# Shaping a minibinder for a DUF4440 domain-containing protein

The starting design was a minibinder of 63 residues, with two strands and two helices, and it had no clearly defined seat on its target. That target was a DUF4440 domain-containing protein from Streptosporangiales, possibly a single domain of the full protein. Every structure and every effect on binding here came from computer prediction, with nothing measured.

The target sequence: MSVETELIELSERAWEANRHGDAEFYDRFLTEAPLSVSPWGIADDREAILKVFAANEHPYVRTEQSDHRVTMLGADGALHTSTVEIDVLMNGVDKQTMRVFATTVLVRRDGEWKAVLFQVTPAPAW

The starting binder: SKNLSKLKFKLIIPDTGKIVTFNVVVPNKTARKIQEFYEKAKRTGDPEIIKEFIMGIILFKLQ

Predicted starting complex, target first:
Amino acid sequence: MSVETELIELSERAWEANRHGDAEFYDRFLTEAPLSVSPWGIADDREAILKVFAANEHPYVRTEQSDHRVTMLGADGALHTSTVEIDVLMNGVDKQTMRVFATTVLVRRDGEWKAVLFQVTPAPAW
Amino acid sequence: SKNLSKLKFKLIIPDTGKIVTFNVVVPNKTARKIQEFYEKAKRTGDPEIIKEFIMGIILFKLQ
Repeated sequence: MSVETELIELSERAWEANRHGDAEFYDRFLTEAPLSVSPWGIADDREAILKVFAANEHPYVRTEQSDHRVTMLGADGALHTSTVEIDVLMNGVDKQTMRVFATTVLVRRDGEWKAVLFQVTPAPAW
Repeated sequence: SKNLSKLKFKLIIPDTGKIVTFNVVVPNKTARKIQEFYEKAKRTGDPEIIKEFIMGIILFKLQ
């Protein structure tokens, strides 16, 4: 299996874990010092990041990735990017559809790929 | 958790006129920024600012 295919499949598993609030997946997936970048700033508190995933207050009930790209940063570093279409369930009843452009920076540690940084850019409504 | 805040926000959704409550669990470092955005959305009533706030709530979960 190529590294490109491996990282695309890992990204699909990560979005599945997000949909289910699977903080145990993210505990294994994140490095010790992860960054999450959003319109509200840069989150760097690992424990808090995991608890936000576990709370799953507005779950993503569908995520569909396209336009996957993997760029290697040497043997043990990579960038993954994709376009993600998301259906989010607000307050248990209100489904909203949105698109984002997602970036993940990854490192390989002890044969495992781990996320160092995650960032999304909201796409215009189209 | 000792490092988290639980926040509740109420906004009128511009497209529907409905009042929606947003419950979020966020890092303490982020809570003040989220409150600032909320107060701007409420103060202005600007549909684009309200949409940006709601987008931020949705996308913050990806962290």

Each step mutated the running best and was compared with it.

## Step 1: T30E

We begin in the binder's first helix, where T30E improved predicted binding and became the running best. With threonine, the binder could not be placed reliably. With glutamate it could, and E30 grazed the target's I42 and A43. The longer side chain may have helped to locate the helix, although such faint contacts explained little by themselves.

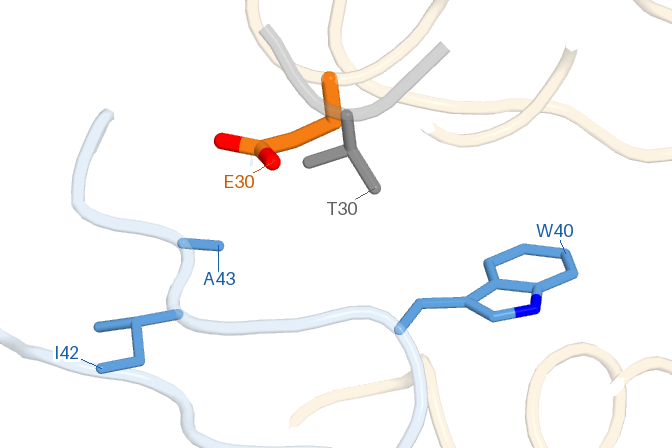
T30E beside target W40, I42 and A43, with the old side chain in gray, the new one in orange and target residues in blue. Only one of the repeated predictions is pictured each time, with dashes for its possible hydrogen bonds; a bond that most other predictions lack is treated as absent in the text.

## Step 2: E30D

At the same position, E30D was predicted to weaken binding. Glutamate had just reached target I42 and A43, whereas aspartate left the binder's placement uncertain again. Both carry a negative charge, but aspartate is one methylene shorter, which suggests that reach mattered. E30 stayed.

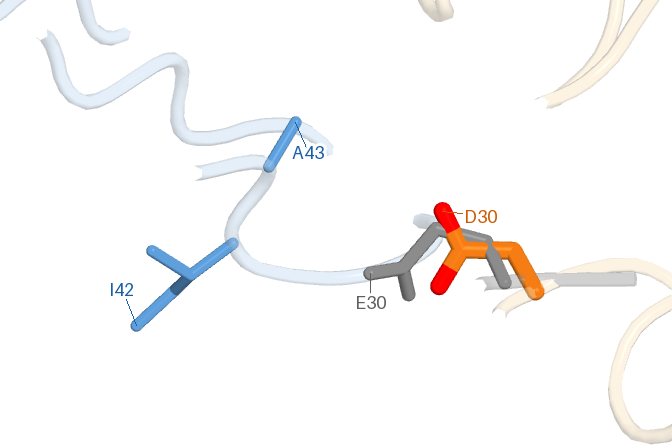
E30D with target I42 and A43.

## Step 3: N3Y

N3Y, in the binder's opening loop, left predicted binding about unchanged. Asparagine had rested against target A48 and hydrogen-bonded to K51, while tyrosine lay against E47 and K51. Farther away, binder L62 met target Y26, and binder Q63 met target V120. Packing may have compensated for the lost hydrogen bond. N3 was retained.

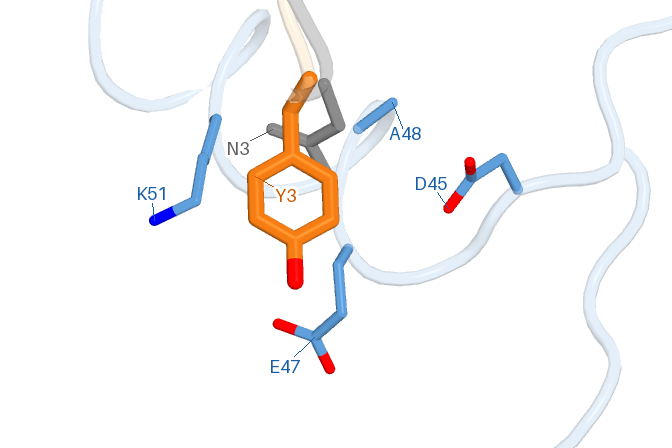
N3Y with target D45, E47, A48 and K51.

## Step 4: N23M

On the binder's second strand, N23M was predicted to be tolerated, without benefit. The backbone hydrogen bond from N23 to target H58 gave way to glancing contacts with target E57 and H58. That bond apparently contributed little, and the mutation was not kept.

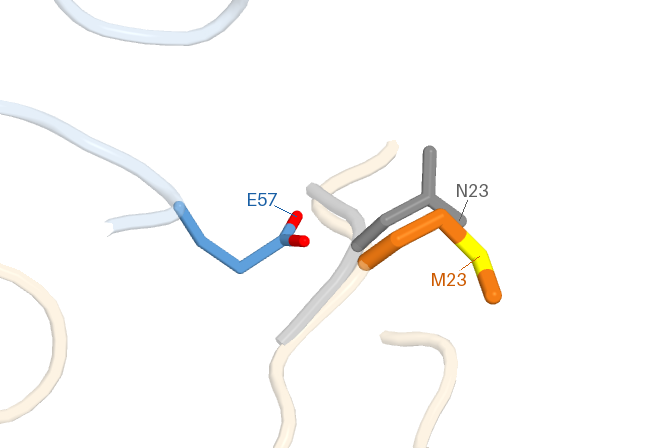
N23M near target E57.

## Step 5: F53N

With F53N, in the binder's second helix, the modelled interface deteriorated. Phenylalanine had leaned on target W40 and made a backbone hydrogen bond to it; the asparagine variant had no reliable placement. A small polar amide was probably a poor substitute for an aromatic ring beside tryptophan. F53 remained.

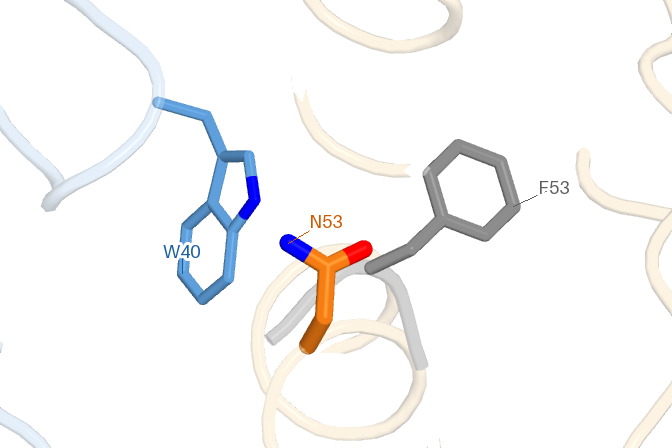
F53N beside target W40.

## Step 6: G56V

G56V, about a turn farther along that helix, reduced predicted binding. Glycine had brushed target P39 and W40, and with valine the binder's position became uncertain. Having no side chain, glycine may have allowed a close backbone approach that branched valine obstructed. The running best kept G56.

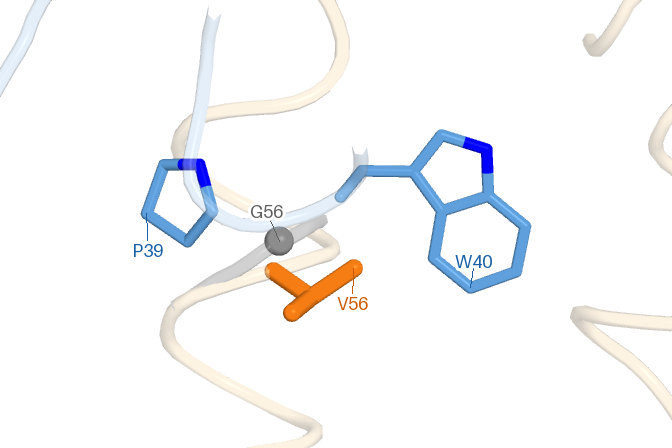
G56V with target P39 and W40.

## Step 7: L4V

L4V, on the binder's first strand, was predicted to strengthen binding greatly and was carried forward. Leucine and valine both packed against target A48 and K51, so the differences lay elsewhere. Binder K6 gained a salt bridge to target E57, while binder F9 and V25 settled against target W40 and V52, respectively. Valine is compact and suits strands, so it may have let the binder sit more snugly.

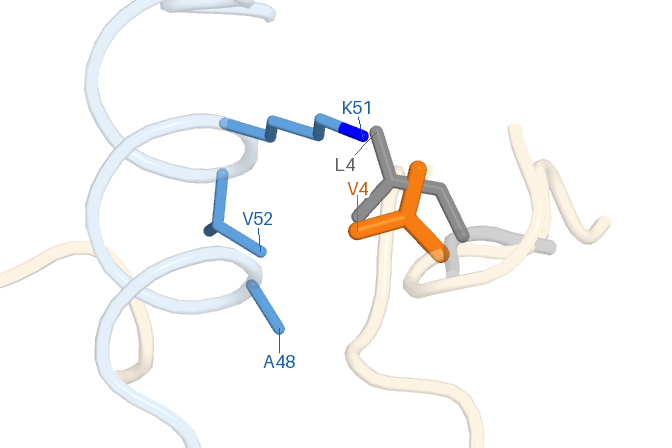
L4V with target A48, K51 and V52.

## Step 8: V25M and M55L

After V25M on the second strand and M55L in the second helix, predicted binding was essentially unchanged. Binder V25 had contacted target V52, A55 and E57; methionine covered K51, V52 and A55 and made a backbone hydrogen bond to E57. At binder position 55, leucine kept target M98 and P122 but lost P39. The mutations could have been neutral or could have offset each other, and neither was kept.

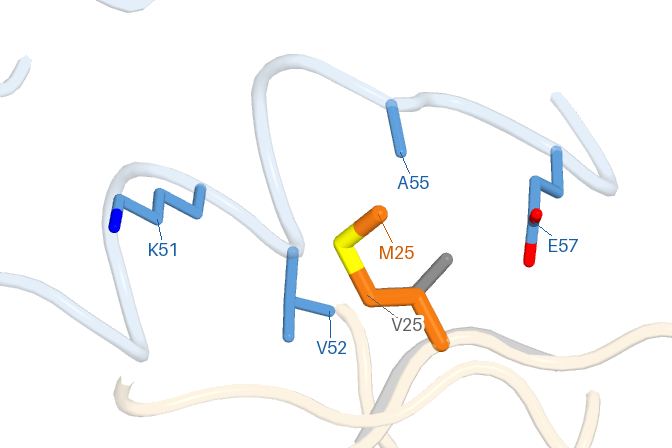
V25M with target K51, V52, A55 and E57.

## Step 9: I34M

I34M, in the first helix, made no appreciable difference to predicted binding. Both side chains lay against target W40. Binder K18, I19 and V20 gained contacts with target D94, N91 and M90, while binder N3, K6 and F9 lost theirs with target E47, E57 and W40. This looked like an even trade between regions, and the running best stood.

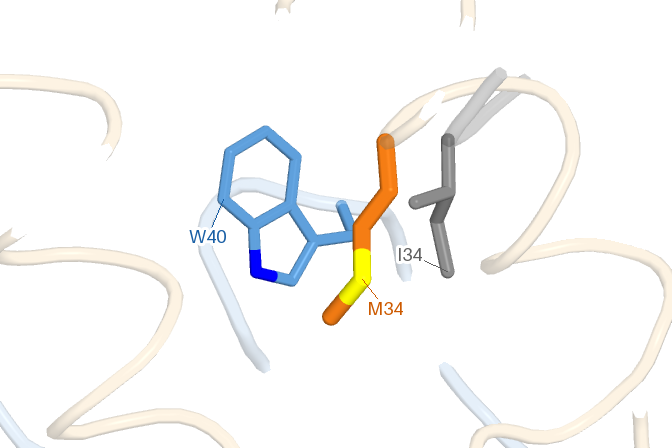
I34M beside target W40.

## Step 10: L59I

In the second helix, L59I was predicted to be damaging and was set aside. Leucine had nestled among target P39, M98, V100, V120 and P122. Isoleucine missed V100, and the salt bridge from binder K6 to target E57 also disappeared. These side chains are equal in size but branch differently, so shape probably altered the fit in this hydrophobic patch.

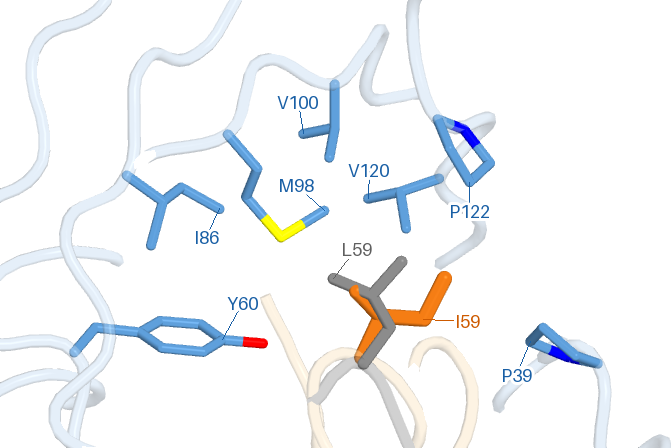
L59I among target residues including P39, M98, V100, V120 and P122.

## Step 11: G56D

Predicted binding was reduced by G56D, so glycine stayed. Aspartate pressed against target P39 and W40, which glycine had only skimmed. Binder E30 and F60 gained contacts with target W40 and S38, but binder F9 and V24 lost W40. Even easing the like-charge proximity of binder E30 and target D44 did not compensate. As with valine, added bulk may have been the problem, here compounded by a charge against nonpolar rings.

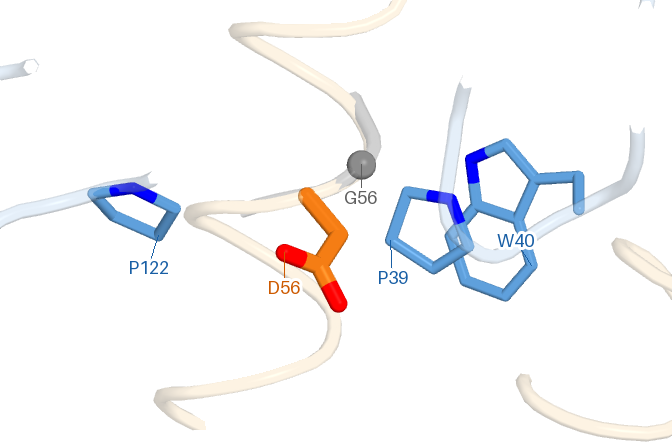
G56D with target P39, W40 and P122.

## Step 12: L59P

L59P made the modelled interface deteriorate sharply and was dropped. Where leucine had spanned the hydrophobic patch, proline only grazed target V52 and V120, and the whole binder shifted. Binder I58 found target Y60, while binder F9 and I57 parted from target W40 and H58. Proline lacks a backbone amide hydrogen, so it probably disrupted the helix as well as removing packing.

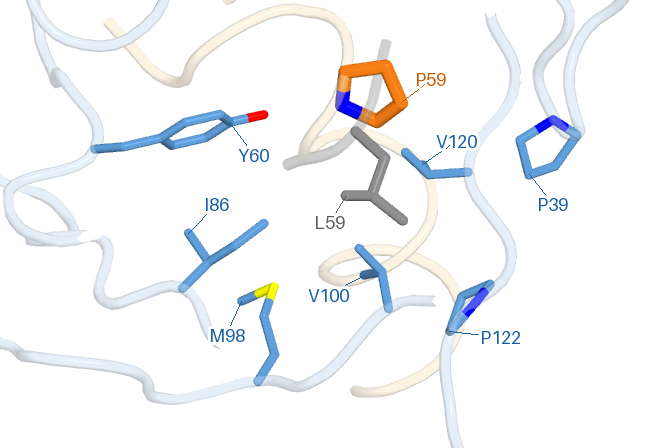
L59P with target residues including P39, Y60, V100 and V120.

## Step 13: N23T

Back on the second strand, N23T was predicted to be roughly neutral and was not adopted. The backbone hydrogen bond to target H58 survived, although binder K6 lost its salt bridge to target E57. Together with the methionine result, this suggested that the side chain at position 23 mattered little.

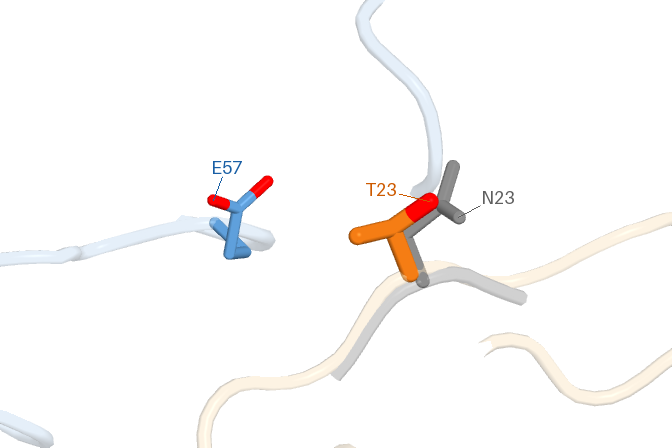
N23T near target E57.

## Step 14: V26A and L59I

V26A on the second strand, combined with L59I, improved the modelled interface, and both entered the running best. Binder V26 had lightly touched target W40 and V52; alanine touched only V52. Binder I59 again missed target V100. Binder K18 gained a salt bridge to target D94, and binder I19 and V20 engaged target N91, while binder K6, F9 and V24 lost contacts.

L59I alone had reduced predicted binding in this same background, so V26A appeared to make the difference, perhaps by giving the strand room to settle. Whether it would have helped without L59I was not tested.

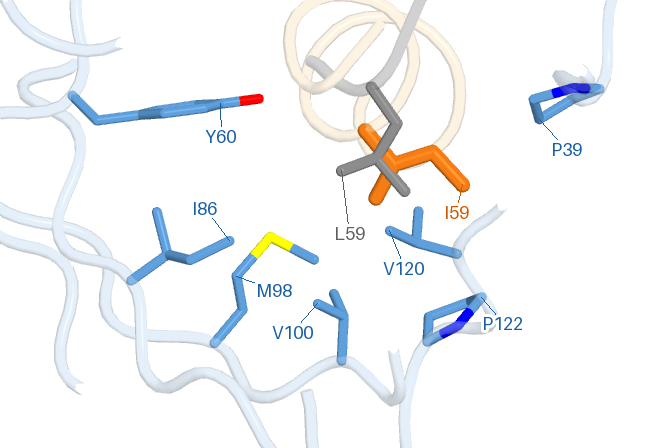
L59I with target residues including P39, M98, V100, V120 and P122.

## Step 15: E30K

The charge reversal E30K was predicted to be severely damaging. Glutamate had by now come to lie against target W40 and A43. Lysine kept those contacts and added hydrogen bonds to target S38 and the backbone of S36, while binder K29 paired with target D44. However, binder I19, F53 and I59 lost target N91, W40 and P39, respectively. Local gains seemed to come at the expense of the wider fit, and E30 was retained.

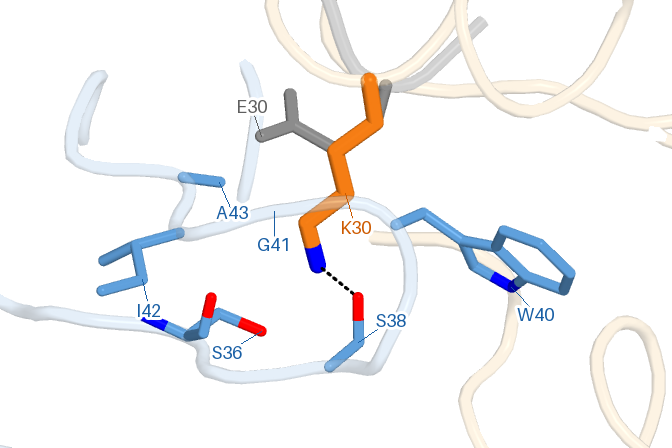
E30K with target S36, S38, W40, G41, I42 and A43.

## Step 16: E30N

E30N greatly reduced predicted binding and was discarded. Asparagine held on to target W40 but lost A43. New contacts formed through binder K29, I59 and F60, yet binder K18 lost target D94, and binder I19 and T21 lost their backbone hydrogen bonds to target N91. A shorter, neutral residue may have repositioned the binder enough to loosen its second strand from the target.

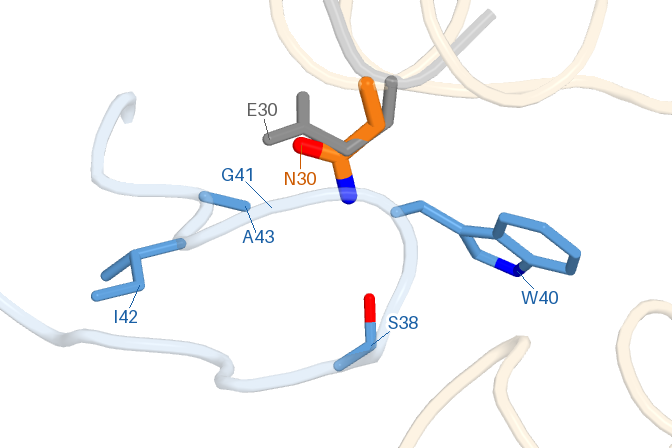
E30N with target S38, W40, G41, I42 and A43.

## Step 17: I34M

I34M, now in a binder carrying A26 and I59, was predicted to be advantageous and became the running best. Methionine lay against target W40 just as isoleucine had, so the contacts did not explain the gain. Its flexible side chain may have fitted the ring better in this setting than in step 9, where the same mutation had been neutral.

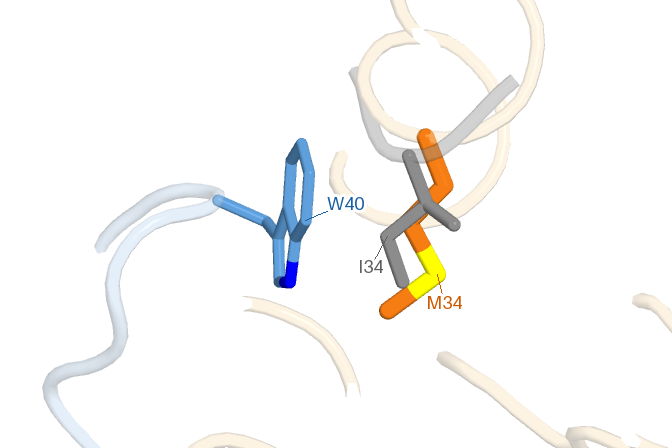
I34M next to target W40.

## Step 18: E30I and G56L

Together, E30I and G56L were predicted to weaken binding, and neither was kept. Isoleucine preserved packing with target W40 and A43 but could not make glutamate's hydrogen bond to the A43 backbone. Leucine kept glycine's backbone hydrogen bond to target W40 and added packing against P39 and W40. Binder V20, F22 and N23 gained contacts, while binder V25, I59 and Q63 lost some. The damage could not be assigned to either mutation alone.

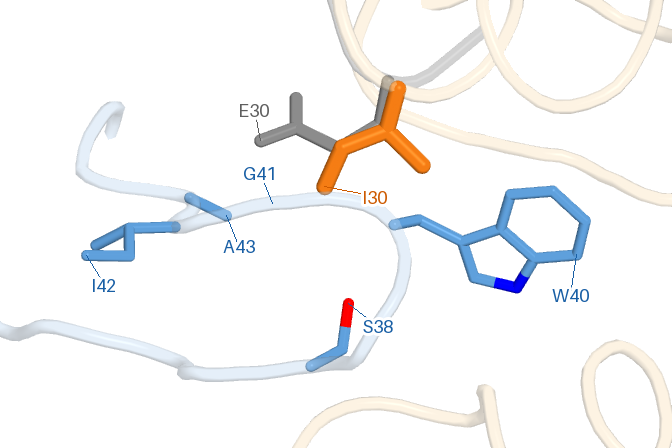
E30I with target S38, W40, G41, I42 and A43.

## The final design: L4V, V26A, T30E, I34M and L59I

The best design overall came from step 17. Its predicted binding was greatly improved over the start, and its interface was modelled with confidence.

The final binder: SKNVSKLKFKLIIPDTGKIVTFNVVAPNKEARKMQEFYEKAKRTGDPEIIKEFIMGIIIFKLQ

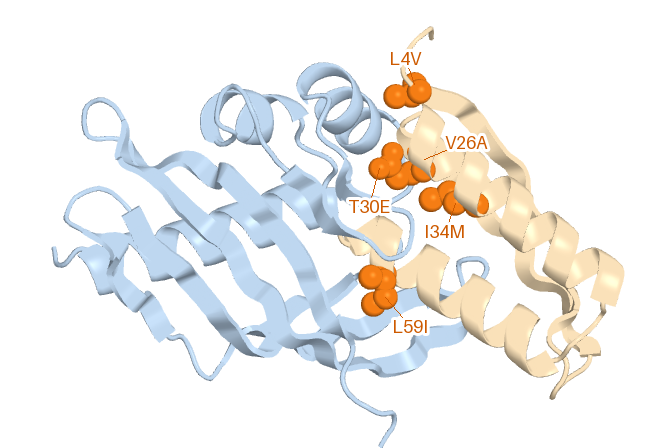
The whole final complex, with the target in pale blue, the binder in pale orange and side chains that differ from the start as orange spheres.

## What this target wants from a binder

The predictions favored a largely nonpolar cradle around target W40, built from binder E30, K33, M34, F37, F53, I57 and F60. Within it, they preferred an aromatic ring at 53 and, in the final setting, methionine at 34. Position 30 did best with glutamate, which could both lie along target W40 and accept a hydrogen bond from the A43 backbone. Nearby, binder position 56 did best as glycine.

The target's hydrophobic patch at P39, V120 and P122 suited a branched aliphatic residue at binder position 59, with isoleucine favored only alongside A26. Compact binder V4 suited target A48 and K51. The binder's second strand added a salt bridge from K18 to target D94 and backbone hydrogen bonds to target N91 and N56, although their contributions were never isolated.

Binder positions 3 and 23 tolerated the replacements tried. The predictions argued against shortening E30 or reversing its charge, adding a side chain at 56, placing a small polar residue at 53, or putting proline at 59. They favored judging each mutation by the fit of the whole binder, since extra local contacts often came with losses elsewhere.